# Fitting a nanobody to a sugar-phosphate isomerase

A tryptophan stands out on one helix of the target, an RpiB/LacA/LacB family sugar-phosphate isomerase from the Terrabacteria group. Charged and nonpolar side chains follow it along the helix and into a loop.

Target sequence: MASDAVGGAMLDATLALLPDSIVYERAAPPSENYAWVAREVCHLVKESEGVRGFLVCGTGIGMAITANRISGVRAAVCHDIYSVERSILSNDCQVLCMGARVIAPESAARLLQHWMTLTFQGDGPSAWKVGQIDA

Starting nanobody (VHH): QVQLQESGGGLVQPGGSLRLSCAASGSNFSLLIMGWYRQAPGKQREQVATIYSDGDTLYADSVKGRFTISRDNAKNTVYLQMNSLKPEDTAVYYCNAAYLDSGRRLRNSWGQGTQVTVSS

Predicted complex (target, then binder):
């Protein structure tokens, strides 16, 4: 499993708060051009089963827009427990996006930890809808 | 382990063209994220162009419209076609491959670099 994002100090602080049970890899160093990092993370995620991505920018919105341009990747901006849960349980997202200007590292780390425990049920009522999104 | 070998650098006049090649060996080339970086004297290494496993590409703003990255999976080779070269393009150009290994560790392999000099 790997995760990475652009977002400098917020990303570093969030990752430092994760328990040792969360295994992650940091992609290239933070860059002014977040599209480069977002595409790298998304392509690594889409080619590796069981790998999720975590992307950070000012609001998370630019990261999510960029990630969703990549075929086979579903990304969501989530800053609360409900959206975090539905990003997996209803939408089978592989990439979580957050804003450094929106959420503190302590809250982001708790949400990210929870997000990593969630599993999409492929035989559930949302499976058909997710298939339509990928088309 | 992925090993990378660049070629094609040289001296060229402003407005000229060069084609860089990077041959890869080791891992499954079709899954690699391949890219070109450059480093001018006294400056940090910067990204120039990247080509992904599905053929998607990105370019630095300074080279858009002049440089084209491509890959040939049959020859395990990535190319950088550089047109309309400017003195500002003078640098050592490095090939890069990024991938997740079997243990899901992020790996980056780098070539030795090839010098491109644009001078009248």

Numbering runs sequentially along each chain, with no antibody scheme. Initially, the binder's CDR2 loop and framework residue Q47 meet target W36, and CDR2 also reaches target R39, H43, K46 and E47. CDR1 lies against target E40 and L44, while CDR3 covers target E25, L44, E49 and V51.

All structures and binding effects here are computed, not measured, and may be mistaken. Each mutant is made from and compared with the parent, the best binder so far.

## 1. L31F/Y52H

Problem: What does L31F/Y52H do by adding a ring to CDR1 and shrinking one in CDR2?

Solution: Predicted affinity falls, so the parent stays. Binder L31 only grazes target E47, whereas Y52 rests against target R39 and H43. The mutant has no reliable modelled pose. Histidine may cover that pair less well than tyrosine, but the effects of the two mutations cannot be separated.

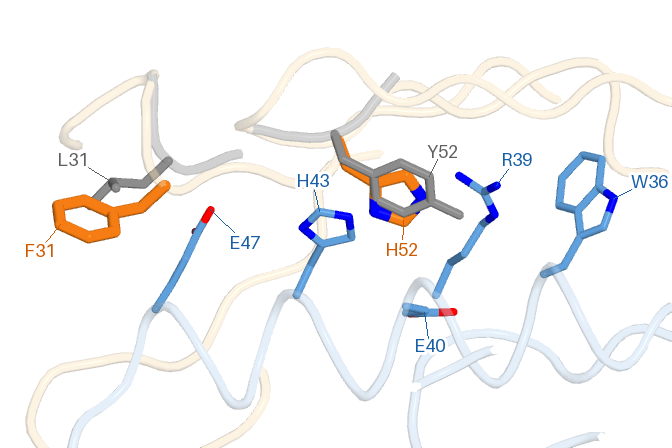
L31F/Y52H near target W36, R39, E40, H43 and E47, with old side chains gray, new ones orange and target residues blue. In every panel, a dashed line is a polar contact in that particular model; the discussion ignores those that don't recur across predictions.

## 2. R104K

Problem: Does R104K, an exchange of positive side chains in CDR3, matter?

Solution: It is predicted to improve binding, and the mutant becomes the parent. Arginine hydrogen-bonds to the backbone of target E49 and leans on target V51. Lysine keeps only the V51 contact, while neighbouring binder R105 gains packing against target E25. The slimmer side chain may let the loop settle more comfortably.

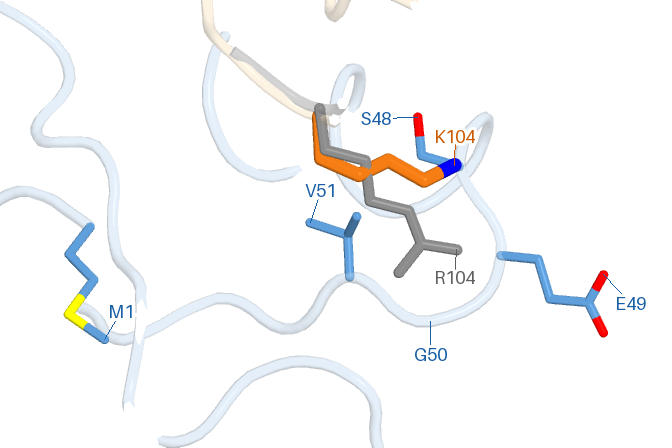
R104K beside target M1, S48, E49, G50 and V51.

## 3. L58Y/L106I

Problem: How does the binder respond to L58Y/L106I, which replaces leucines in CDR2 and CDR3?

Solution: Its predicted affinity drops, and the pair is discarded. Binder position 58 shifts from target A35 and W36 to W36 and R39. Position 106 keeps target E25 and L44 and adds A27, but binder I33 loses target E40. These contacts do not reveal which mutation is responsible.

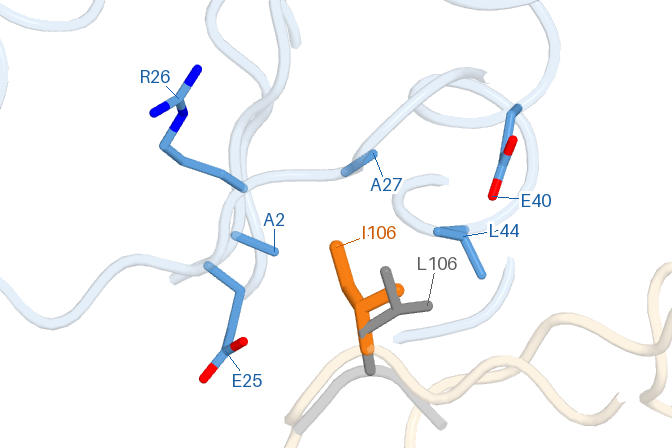
L106I among target E25, R26, A27 and L44.

## 4. Y52R

Problem: What happens when Y52R places a positive charge in CDR2?

Solution: Predicted affinity falls sharply, and tyrosine stays. Its ring lies against target R39 and H43, while the arginine mutant cannot be placed with confidence. Losing the ring and bringing a like charge near target R39 are both plausible costs.

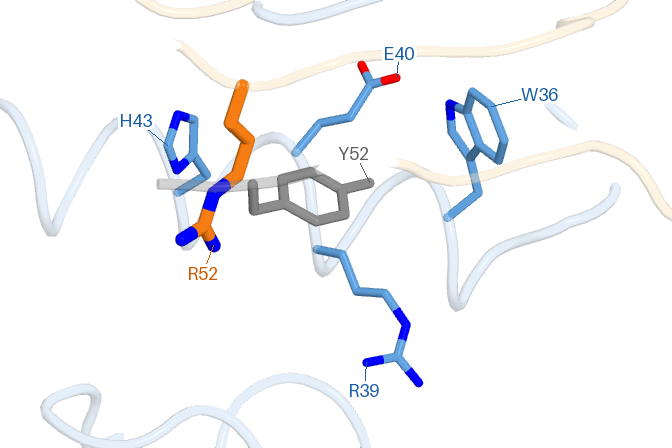
Y52R with target W36, R39, E40 and H43.

## 5. L58I

Problem: What comes of L58I, which moves the branch point of a CDR2 side chain?

Solution: Predicted affinity is essentially unchanged, so the parent is kept. Like leucine, isoleucine touches target A35 and W36. It also reaches target R39, while binder I33 loses contact with target E40. Either aliphatic shape seems to serve about equally well.

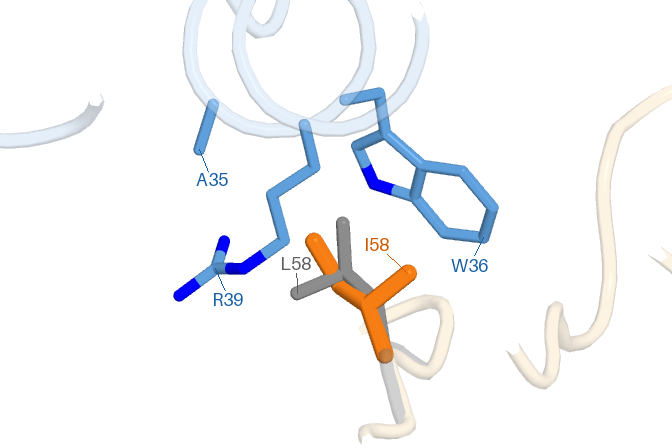
L58I next to target A35, W36 and R39.

## 6. L58W

Problem: How does L58W fare, with a large aromatic group at the same position?

Solution: The mutation is predicted to impair binding and is dropped. Leucine fits against target A35 and W36, but no dependable pose emerges with tryptophan. Its rigid double ring may be awkward to accommodate beside the target's own.

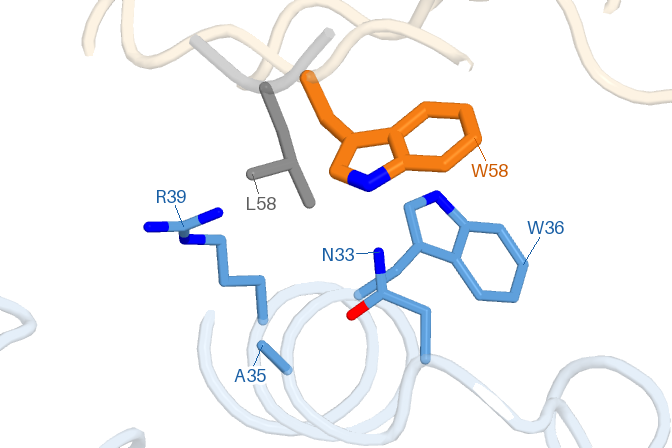
L58W with target N33, A35, W36 and R39.

## 7. I33Y

Problem: What is the effect of I33Y in CDR1?

Solution: A large loss of predicted affinity leaves the parent in place. Binder I33 sits against target E40, H43 and L44, on neighbouring turns of the helix. Tyrosine may be too long for this spot, although the mutant's pose is too uncertain to show a clash.

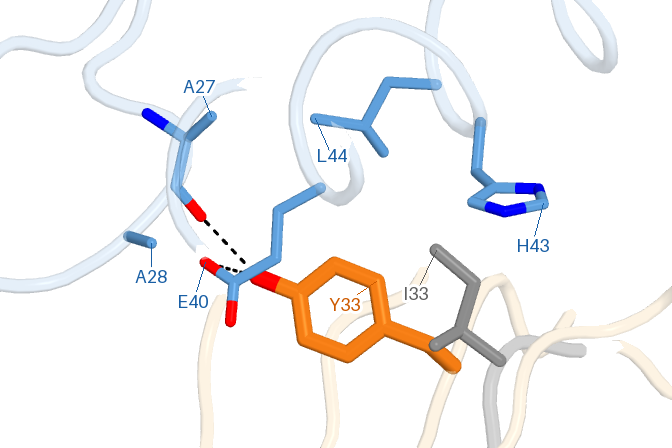
I33Y near target A27, E40, H43 and L44.

## 8. Y52V/Y59W

Problem: What follows when Y52V/Y59W makes one CDR2 tyrosine smaller and another larger?

Solution: Binding is predicted to suffer badly, and neither mutation is kept. In the parent, Y52 covers target R39 and H43, while Y59 merely brushes target W36. The mutant's contacts cannot be trusted. Valine probably lacks the reach of the ring it replaces, but Y59W may also contribute.

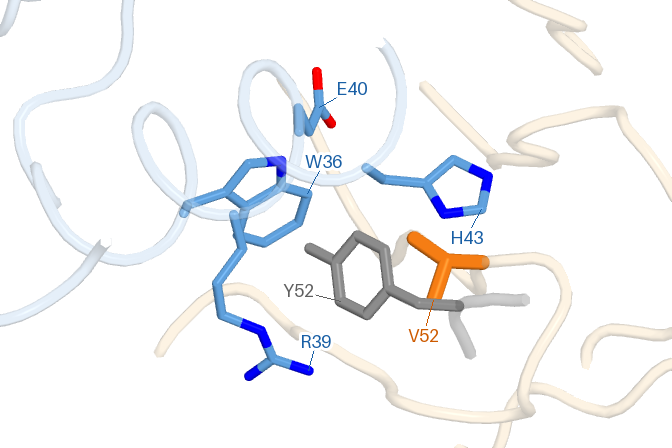
Y52V facing target W36, R39, E40 and H43.

## 9. I33T/L100Y

Problem: How does I33T/L100Y, which brings hydroxyl groups to CDR1 and CDR3, affect binding?

Solution: Predicted affinity declines steeply, so the parent stands. Binder I33 and L100 both touch target L44, and L100 also meets target V51. A polar threonine or a bulky tyrosine could disturb this nonpolar cluster. With two mutations and no convincing pose, the cause remains open.

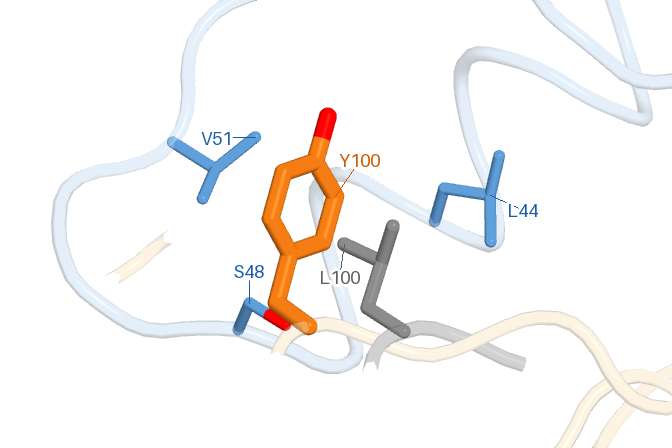
L100Y beside target L44, S48 and V51.

## 10. Y52K

Problem: What does Y52K do by putting a flexible amine in CDR2?

Solution: It is predicted to impair binding severely and is set aside. The tyrosine that contacts target R39 and H43 is gone, and no well-defined pose results. As with arginine, a positive chain appears to be a poor substitute for a broad, neutral ring.

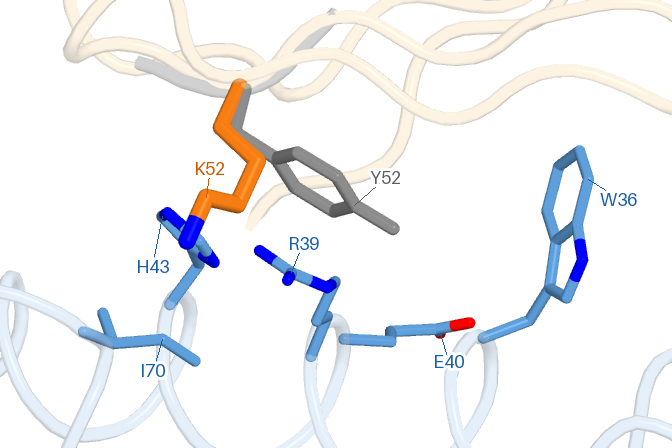
Y52K laid onto the parent's pose, with target W36, R39, E40, H43 and I70.

## 11. I33V/S53G

Problem: What results from I33V/S53G, which trims side chains in CDR1 and CDR2?

Solution: Predicted affinity falls a long way, and the parent is retained. Valine shortens the side chain that meets target E40, H43 and L44. Glycine removes the hydroxyl that bonds to target E47 and may loosen CDR2. Either could matter, and the mutant's placement is too doubtful to say more.

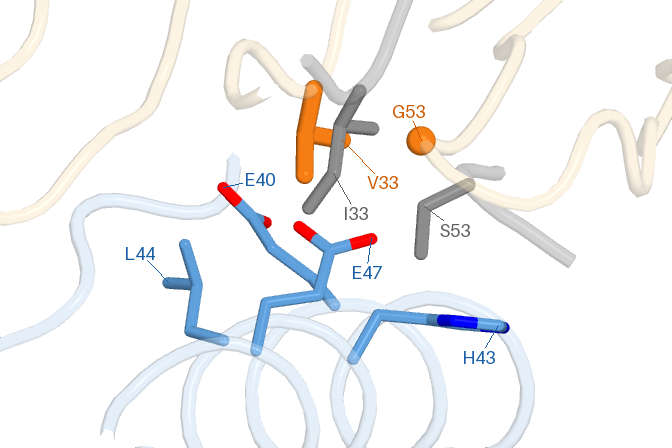
I33V/S53G along target E40, H43, L44 and E47.

## 12. T50I

Problem: How does T50I, a more hydrophobic choice in CDR2, compare with the parent?

Solution: Its predicted affinity is lower, so threonine remains. Both side chains touch target W36, and binder I33 loses target E40 in the mutant. That same loss accompanies the neutral L58I, so the contacts do not readily explain the result.

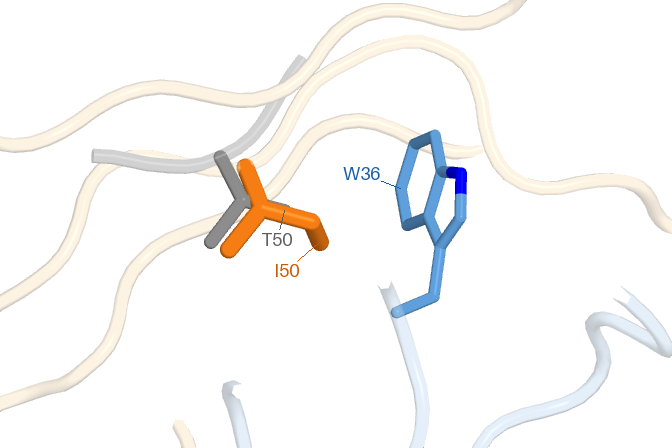
T50I against target W36.

## 13. L58D

Problem: What happens when L58D replaces a CDR2 leucine with an acid?

Solution: Predicted affinity rises, making this mutant the new parent. Aspartate gives up target A35, still touches target W36 and forms a salt bridge with target R39, which binder D56 no longer makes. Binder T50 and Y52 gain hydrogen bonds to target W36. Binder Q47 gains one to target E40, although I33 loses its contact there. A short acid seems to suit the arginine and let neighbouring polar groups engage the helix.

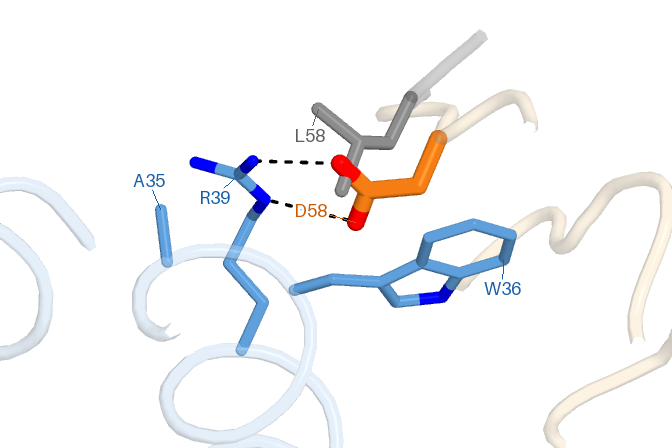
L58D with target A35, W36 and R39.

## 14. D58Y

Problem: How does D58Y, trading that acid for an aromatic ring, turn out?

Solution: Much weaker binding is predicted, and aspartate stays. Tyrosine touches target A35, W36 and R39 and hydrogen-bonds to target N33. The salt bridge to R39 reverts to binder D56, and the hydrogen bonds just gained by binder Q47, T50 and Y52 disappear. Broader packing apparently cannot make up for that polar network.

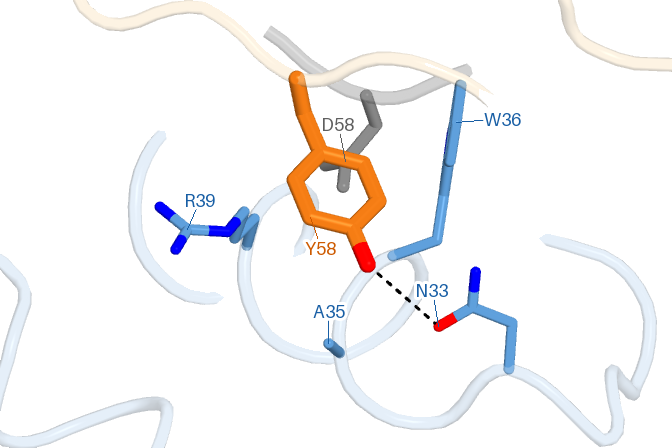
D58Y among target N33, A35, W36 and R39.

## 15. L32P/L106I

Problem: What does L32P/L106I bring, with proline in CDR1 and isoleucine in CDR3?

Solution: The pair is predicted to improve binding, and both mutations join the parent. Binder L32 has no consistent partner, whereas proline rests on target E47. Position 106 keeps target E25 and A27, exchanges L44 for M1 and adds a backbone hydrogen bond to E25. Binder I33 regains target E40 and lets go of H43.

Both new residues restrict the backbone and may steady their loops. Neither earns the credit alone, particularly as L106I also appears in the discarded L58Y/L106I.

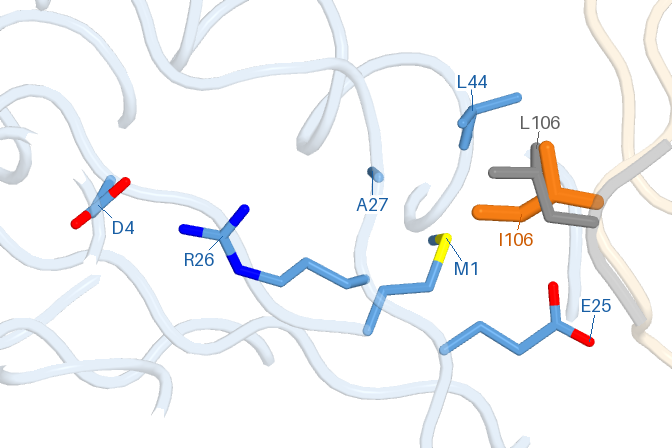
L106I near target M1, E25, A27 and L44.

## 16. D58S

Problem: What changes with D58S, which leaves this CDR2 position small and polar but uncharged?

Solution: Predicted affinity falls, and the parent holds. Serine still touches target W36, but a hydrogen bond replaces the salt bridge to target R39. Binder Y52, S53 and D54 gain polar contacts with target E40, E47 and K46, respectively, while binder T50 and I106 lose their hydrogen bonds to target W36 and E25. The gains seem not to offset the missing charge and bonds.

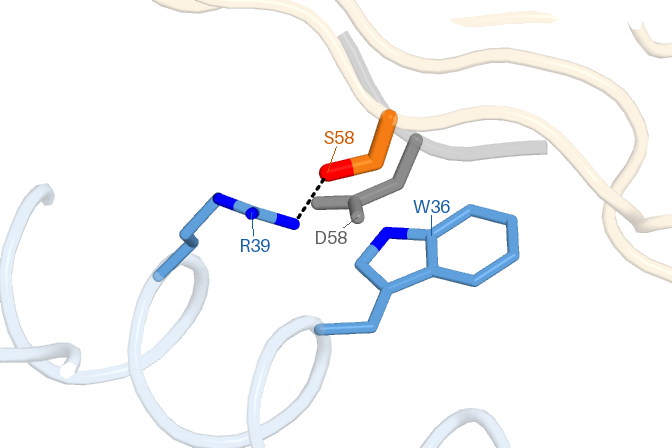
D58S beside target W36 and R39.

## 17. D58N

Problem: How does D58N, swapping the acid for its similarly shaped amide, affect binding?

Solution: It is predicted to impair binding greatly, so aspartate is kept. Asparagine holds on to target W36 and hydrogen-bonds to target R39 in place of the salt bridge. Binder D54 pairs with target K46, but binder Y52 and I106 lose their hydrogen bonds to target W36 and E25. This points to the value of the charge, though the contacts leave unclear why asparagine costs more than serine.

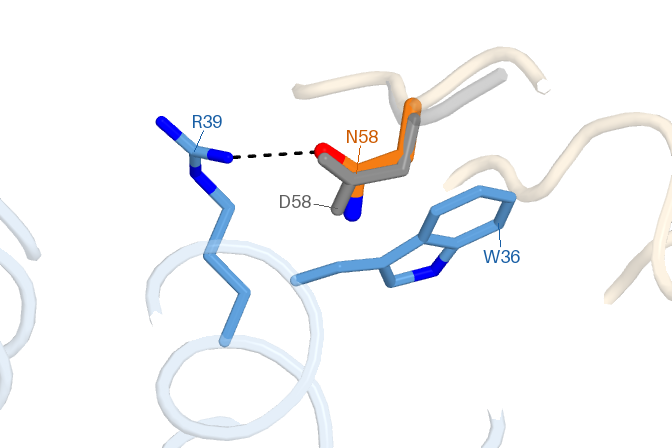
D58N beside target W36 and R39.

## What this target wants

The best design carries L32P/L58D/R104K/L106I. Its predicted affinity is far above that of the starting nanobody, and its interface is modelled with moderate confidence.

Final sequence: QVQLQESGGGLVQPGGSLRLSCAASGSNFSLPIMGWYRQAPGKQREQVATIYSDGDTDYADSVKGRFTISRDNAKNTVYLQMNSLKPEDTAVYYCNAAYLDSGKRIRNSWGQGTQVTVSS

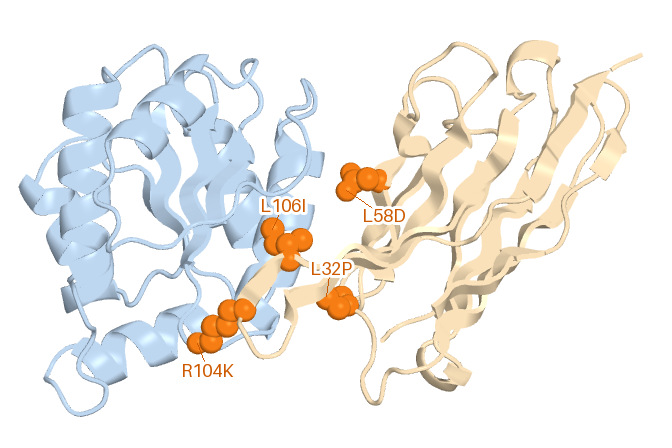
The final complex, with the target pale blue, the binder pale orange and side chains that differ from the start as orange spheres.

Around target W36 and R39, the predictions favor a short acid at binder position 58, able to touch the tryptophan while pairing with the arginine. They also favor threonine at 50 and tyrosine at 52. Both hydrogen-bond to target W36, and the tyrosine ring spans target R39, E40 and H43. Binder Q47 and D54 add hydrogen bonds to target E40 and H43, though neither position is tested by mutation.

Further along the site, the favored design uses aliphatic side chains: I33 against target E40 and L44, and L100 against target L44 and V51. Binder P32 and I106, supported only as a pair, meet target E47 and the patch around target E25, where binder R105 forms a salt bridge. Lysine is preferred to arginine at 104, and in the final model it reaches both target V51 and the E49 backbone.

The predictions argue against positive side chains at binder position 52, tyrosine at 33, isoleucine at 50, and aromatic or uncharged replacements for D58. On this helix they favor matching charge and size over adding bulk.